Mutating a minibinder against UPF0225 protein OC25_20210

Target, UPF0225 protein OC25_20210: MNISNCPCGSGLLYQNCCKPYHLKQQTAPTAEALMRSRYSAFVVQDGDYLVETTHSSKRKGNSKDAYLKSAKNTKWLKLEIVGSTFDTVEFKAYYLNKKFQTEVLHEKSNFRLEAGKWYYVDGEFYS

Starting binder: NLEEYKDYLWEKLLENTISIEEAIELVEEEKKEFPEYYKELDKIKKSLKKMKKIVEEEEEKKASQ

Backbone model:
Amino acid sequence: MNISNCPCGSGLLYQNCCKPYHLKQQTAPTAEALMRSRYSAFVVQDGDYLVETTHSSKRKGNSKDAYLKSAKNTKWLKLEIVGSTFDTVEFKAYYLNKKFQTEVLHEKSNFRLEAGKWYYVDGEFYS
Amino acid sequence: NLEEYKDYLWEKLLENTISIEEAIELVEEEKKEFPEYYKELDKIKKSLKKMKKIVEEEEEKKASQ
């Protein structure tokens, strides 16, 4: 994998943006930082990070294998943050699906801060 | 067959072992070799060109920041 700009679109190098979170050297300090780090984890196929940052109440059906299968069926192109609050992030993620169709995932994701760590809970999807 | 070709192309793009430009070139060559798949391969080429535009637009935006 090329060490280049972080896939999350922050403008920082991966090693100075999401890589420390994936290496467990730091935890994401905000819901938005967690969301960006999870997006990057899909790109680099870090299934363990995706499971670890999913709230325990929502891990049924969101196993490592499920996350990795999703990551292998999606070629992410760019991430656009529409807005964020303390515990939500609304974004548009542009991707190519396996049928070679360009699509947009438009989601408002909910996050929860527990014991000083942020977790993904669920999301609302727009058409 | 076409599905095997699509799987091959997909894996190369996902792993970043070919560029978007290289993928477009490969599809153009496949269209010449297999005229019976022309319509589906042409759709793939158009999608790859749209992908290229999206990625280039993002890179231009970062360069202007």

All structures and outcomes here are computed predictions, not laboratory measurements.

Step 1. Should K to I at binder position 6 be avoided?

Result: Yes, predicted binding drops, and the starting design remains the current lead. Both side chains reach target F100 from helix 1, and binder L13 and L48 now join them, so the contacts do not explain the loss.

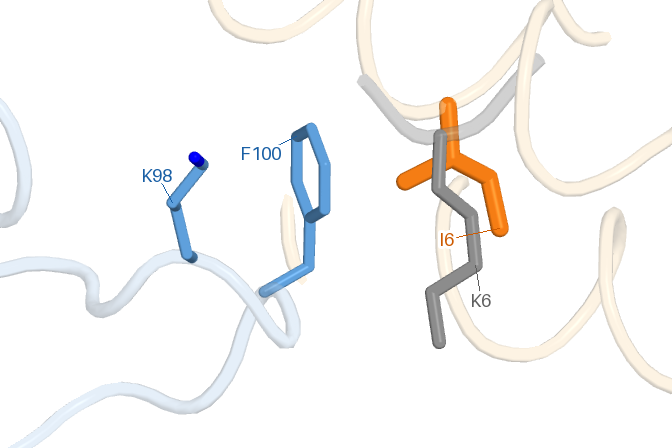
K to I at position 6 near target K98 and F100, with the old side chain gray, the new one orange and target residues blue. Here and below, any dashes link polar atoms that lie close in one sampled model; the text follows the consensus of the predictions, so the two can differ.

Step 2. Does W to Y at position 10 represent an improvement?

Result: No, predicted binding is about the same, and W stays. Tyrosine trades tryptophan's hydrogen bond to the target's K72 backbone for backbone bonds at N73, T74, K75 and L96. Most packing survives, suggesting that either aromatic ring fits.

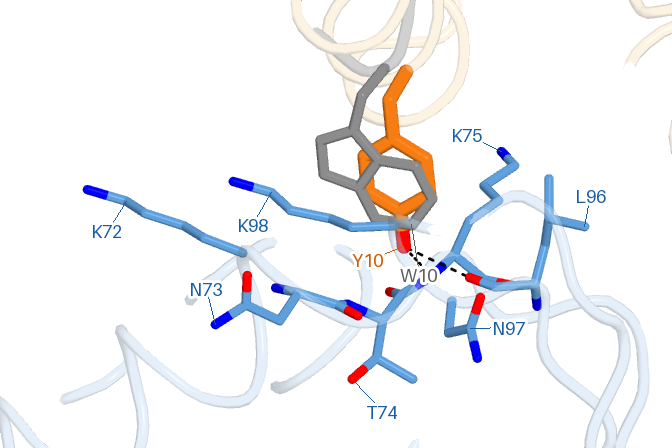
W to Y at position 10 among target K72 to K75 and L96 to K98.

Step 3. If the current lead acquires I to F at position 44 and M to A at position 51, which way does binding move?

Result: Downward, the prediction says. In helix 3, binder position 44 loses target F100, while the short alanine keeps target L77 but not K75. Binder K50 also lets go of target T102. Either mutation could be responsible.

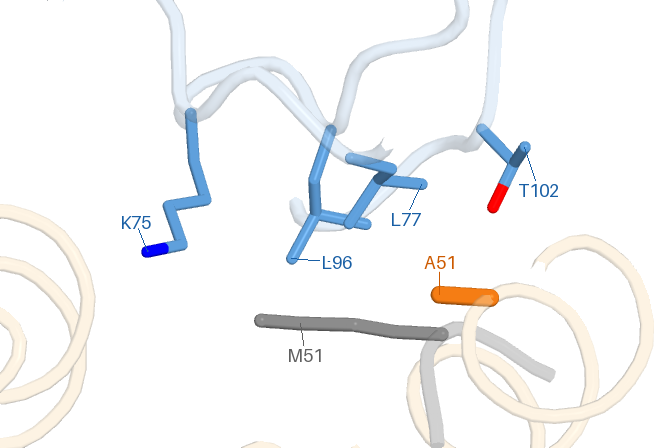
M to A at position 51 near target K75, L77, L96 and T102.

Step 4. Were the binder to carry S to Q at position 47 and E to D at position 57, how would it fare?

Result: On par with the current lead in the prediction, so neither is kept. Glutamine exchanges serine's hydrogen bond to the target's F100 backbone for bonds to T102 and packing against F100 and Q101, perhaps an even trade. Position 57 makes no lasting contact either way.

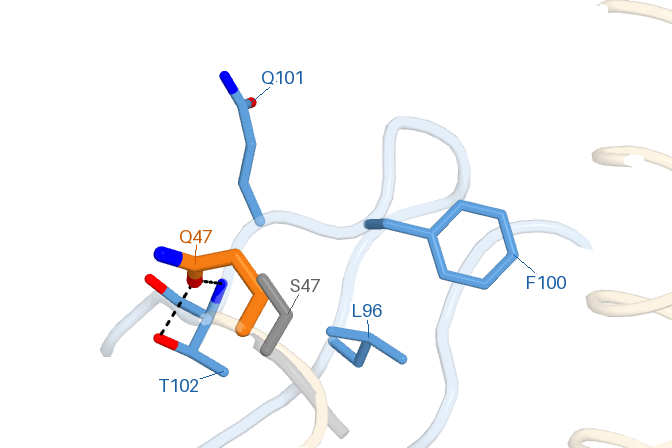
S to Q at position 47 near target F100, Q101 and T102.

Step 5. Is S to L at position 47 affinity-enhancing, affinity-reducing or neutral?

Result: Affinity-reducing, as modelled. Leucine touches target F100, but its side chain cannot hydrogen-bond to the backbone, and binder K50 loses target T102. Since glutamine is tolerated, this position probably prefers a hydrogen-bonding side chain.

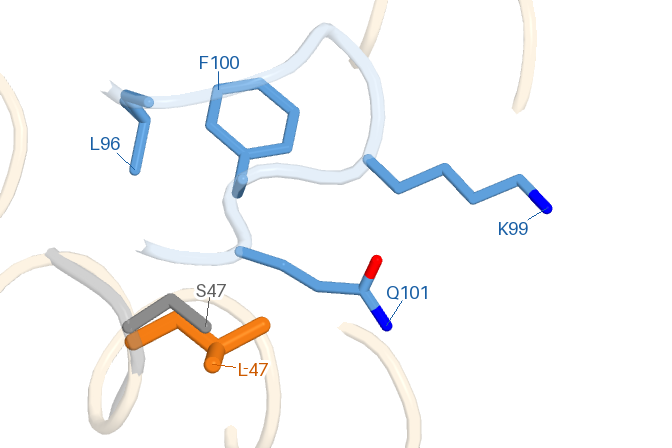
S to L at position 47 near target K99, F100 and Q101.

Step 6. What do W to F at position 10 and K to V at position 50 do to the strength of the complex?

Result: They are predicted to strengthen it, and this variant becomes the current lead. Phenylalanine gives up the bond to target K72 and contact with L96 but keeps the other packing. Valine only grazes target T102, to which lysine was hydrogen-bonded. Binder L14 now reaches target K75, and binder L48 meets target F100. Closer nonpolar packing may outweigh the lost bonds, though neither mutation can be credited alone.

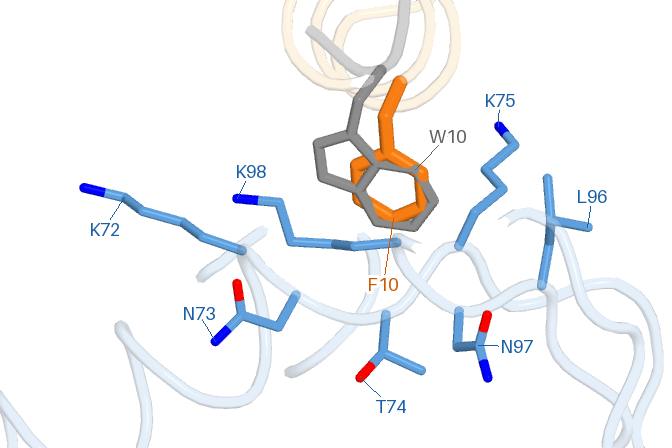
W to F at position 10 among target K72 to K75 and L96 to K98.

Step 7. Should D to Q at position 7 with F to D at position 10 be avoided?

Result: Yes, predicted binding drops sharply, and the binder cannot be placed reliably. Binder D7 only brushes target K98, whereas binder F10 nestles among target N73 to K75, N97, K98 and F100. Putting a charge in that ring's place is a plausible cause, though it is not tested alone.

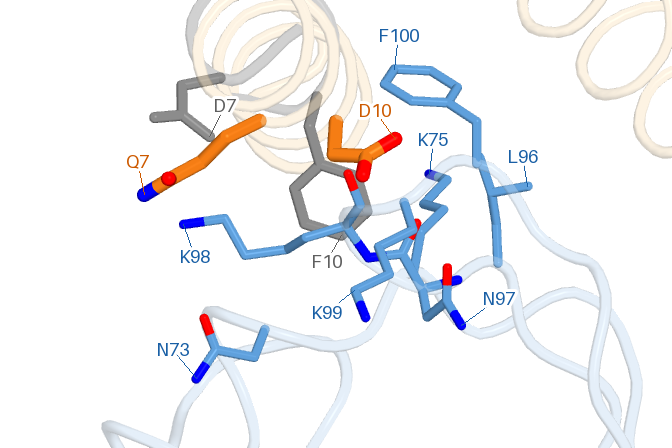
D to Q at position 7 and F to D at position 10, overlaid on the earlier pose near target K75, K98 and F100.

Step 8. Does L to K at position 13 with I to T at position 44 represent an improvement?

Result: No, a large predicted regression, leaving the binding position uncertain. In the current lead, L13 bonds through its backbone to target K75, and I44 rests against target F100. Polar replacements may disrupt the interface or the binder's own core.

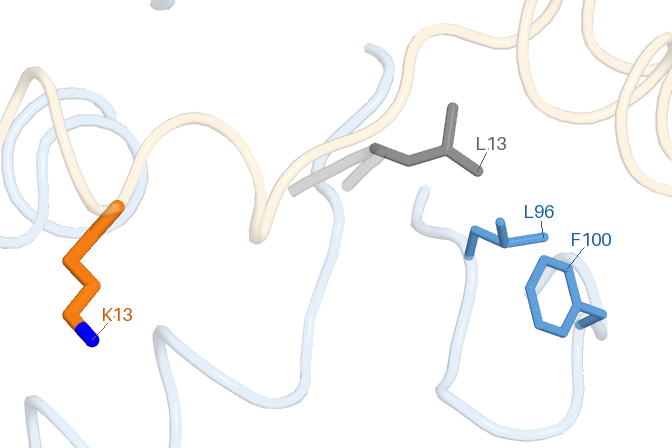
L to K at position 13, overlaid on the earlier pose near target L96 and F100.

Step 9. If the current lead acquires F to M at position 10 and L to Y at position 14, which way does binding move?

Result: Steeply downward in the prediction, with no trustworthy arrangement of the complex. The pair removes the binder's F10 ring and enlarges a side chain lying against target K72 and K75. Either change might spoil the fit of helix 1.

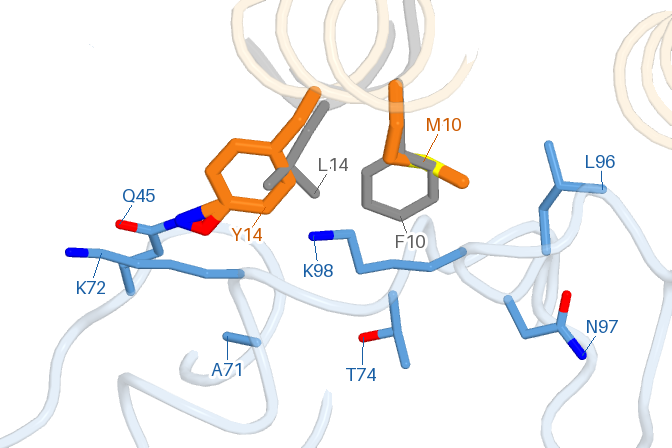
F to M at position 10 and L to Y at position 14 near target K72, T74 and L96 to K98.

Step 10. Were the binder to carry L to F at position 48 and V to W at position 55, how would it fare?

Result: Far worse than the current lead, as computed. Position 48 still meets target F100, but tryptophan loses valine's light touch on target L77. Binder I54 and K62 part from target L77 and G9, respectively, although binder E58 gains a salt bridge to target K78. The added bulk may displace helix 3.

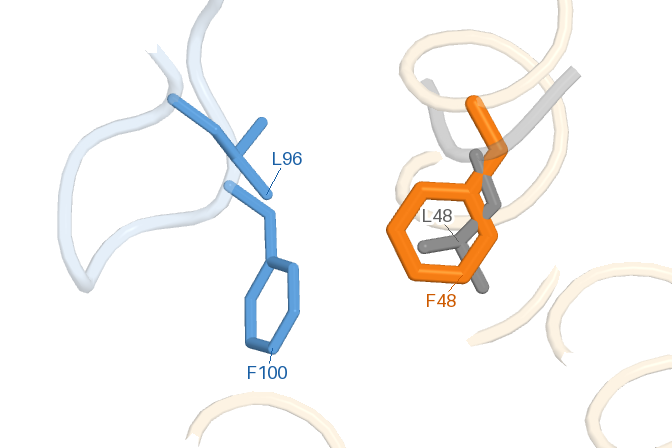
L to F at position 48 near target L96 and F100.

Step 11. Is F to L at position 10 with I to V at position 54 affinity-enhancing, affinity-reducing or neutral?

Result: Strongly affinity-reducing in the prediction, with no dependable placement. Both side chains stay nonpolar but shrink, which may underfill the aromatic site or loosen the hold of binder position 54 on target L77 and K78.

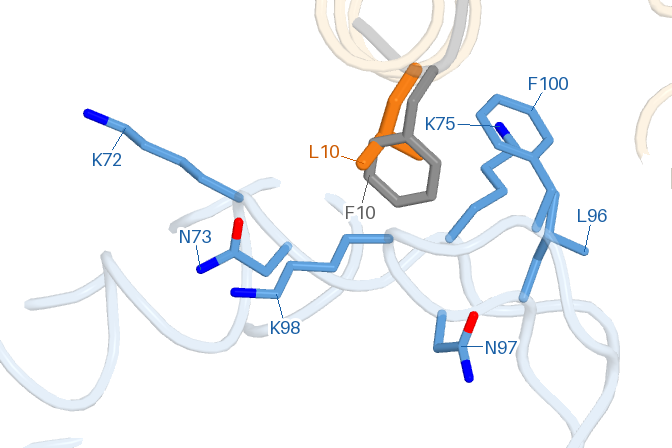
F to L at position 10 near target N73, K75, K98 and F100.

Step 12. What do F to W at position 10 and E to H at position 58 do to the strength of the complex?

Result: They are predicted to weaken it. Tryptophan regains its bond to the target's K72 backbone, but binder L48 and K62 lose target F100 and G9, respectively. Histidine still touches target K78, without glutamate's complementary charge. Because both positions change, this does not prove that F beats W.

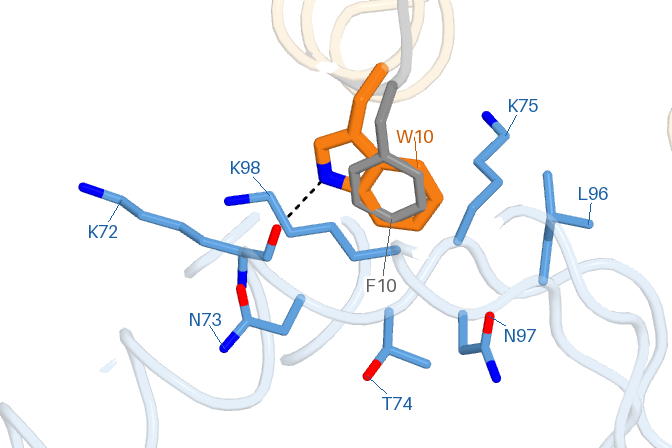
F to W at position 10 among target K72 to K75 and L96 to K98.

Step 13. Should K to M at position 6 be avoided?

Result: Not necessarily; it is predicted to be neutral, and K stays. Methionine keeps target F100 and adds K99. Given isoleucine's result, a long, unbranched chain may matter more here than charge.

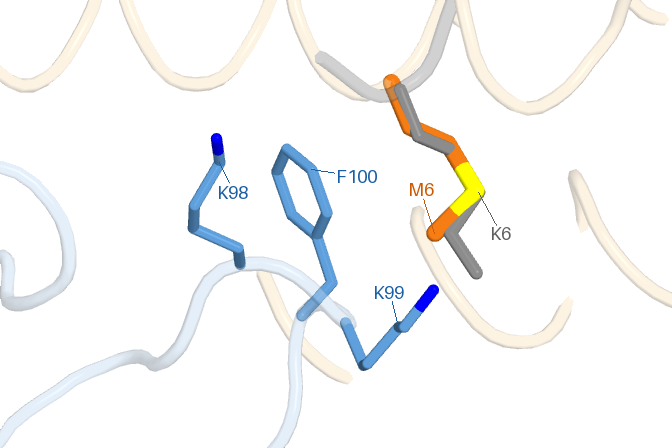
K to M at position 6 near target K98, K99 and F100.

Step 14. Does E to D at position 11 represent an improvement?

Result: No, predicted binding is neither better nor worse, and E stays. Neither acid steadily touches the target, which probably explains why shortening this helix 1 side chain matters little.

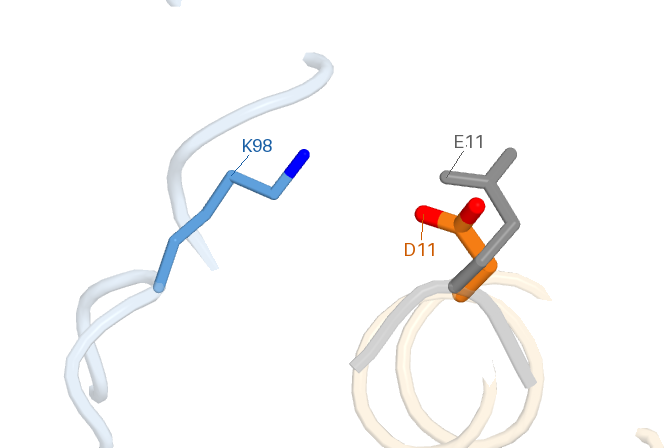
E to D at position 11, shown with target K98.

Step 15. If the current lead acquires K to L at position 62, which way does binding move?

Result: Upward, the prediction says, and the mutation is carried forward. Both residues lie against target G9 from the end of helix 3. Leucine may cover the glycine's exposed backbone better than flexible, charged lysine does.

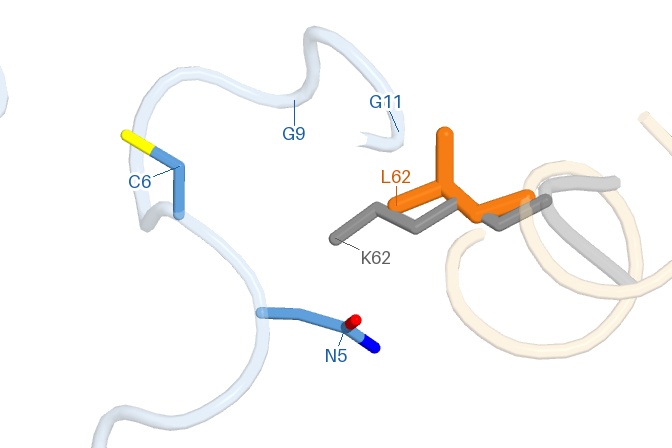
K to L at position 62 near target N5, C6, G9 and G11.

Step 16. Were the binder to carry L to F at position 14, how would it fare?

Result: About level with the current lead, as modelled, so L stays. The ring keeps target K72, loses K75 and adds Q45, A71 and T74. Other helix 1 residues gain packing, but binder D7 loses the salt bridge it now makes with target K98, and binder S47 loses packing against target F100. These changes may cancel.

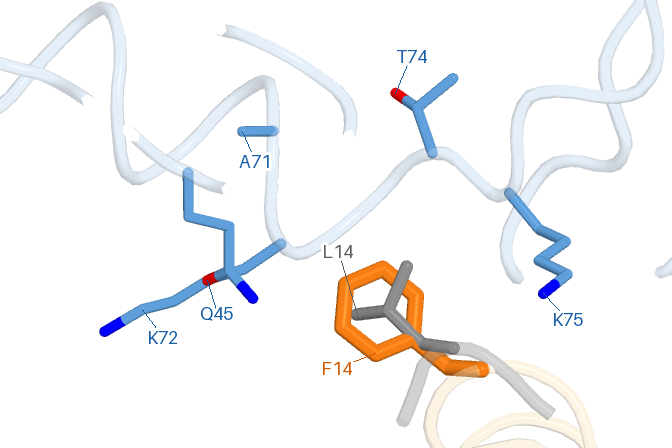
L to F at position 14 near target Q45, A71, K72, T74 and K75.

Step 17. Is L to T at position 62 affinity-enhancing, affinity-reducing or neutral?

Result: Affinity-reducing, as computed, even though threonine keeps target G9 and adds G11. With lysine also trailing leucine, this spot appears to favor a sizeable nonpolar side chain.

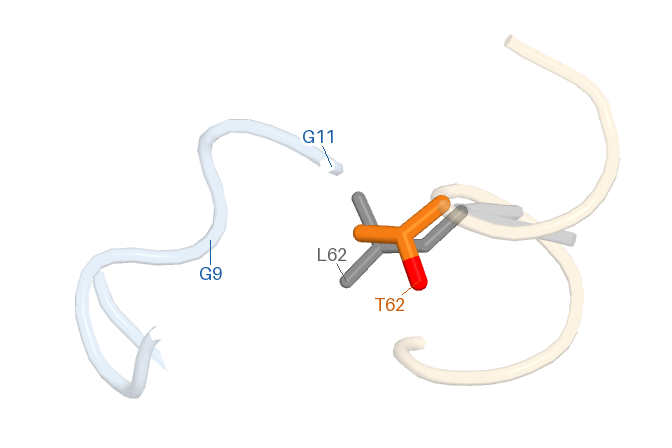
L to T at position 62 near target G9 and G11.

Step 18. What do L to F at position 14 and F to H at position 34 do to the strength of the complex?

Result: Nothing notable is predicted, and neither is kept. Binder F14 brings the same exchanges as in step 16, except that it retains target K75. Position 34, in a binder loop, has no stable target contact before or after.

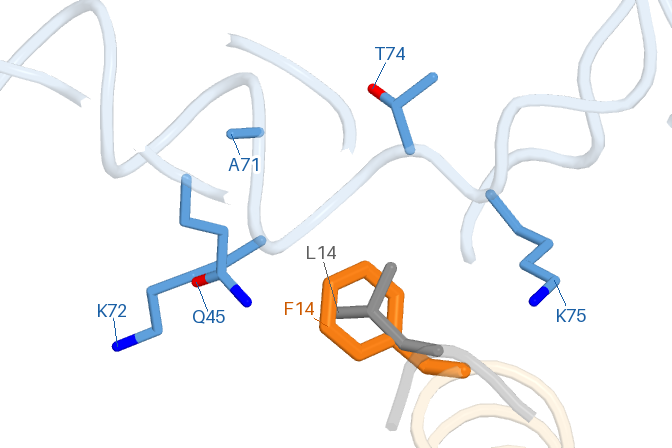
L to F at position 14 beside target Q45, A71, K72, T74 and K75.

The best design carries W to F at position 10, K to V at position 50 and K to L at position 62, and is predicted to bind far better than the start.

Final binder: NLEEYKDYLFEKLLENTISIEEAIELVEEEKKEFPEYYKELDKIKKSLKVMKKIVEEEEEKLASQ

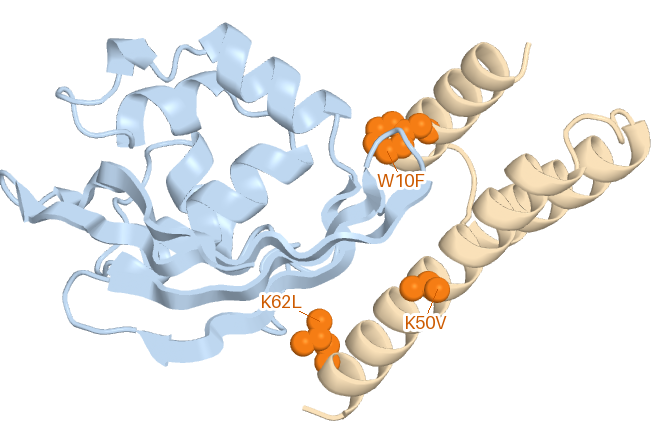
The final complex, with the target pale blue, the binder pale orange and side chains that differ from the start as orange spheres.

The predictions favor an aromatic ring at binder position 10, seated between target N73 to K75 and N97, K98 and F100. Every paired mutation that leaves this position nonaromatic fares far worse. Nonpolar packing surrounds it: binder L9, I44 and L48 meet target F100, binder L14 meets target K72 and K75, and binder M51, I54 and V55 cover target L77. The predictions also favor a long, unbranched residue at position 6, a hydrogen-bonding one at 47 and leucine at 62, while valine at 50 is supported only alongside F10. In the best design, binder N16 and the L13 backbone bond to target K75, and binder D7 and E58 face target K98 and K78.

The predictions argue against isoleucine at 6, leucine at 47 and threonine at 62. Less certainly, because the evidence comes from pairs, they discourage polar residues at 13 and 44, smaller ones at 51 and 54, and extra bulk at 44, 48 and 55.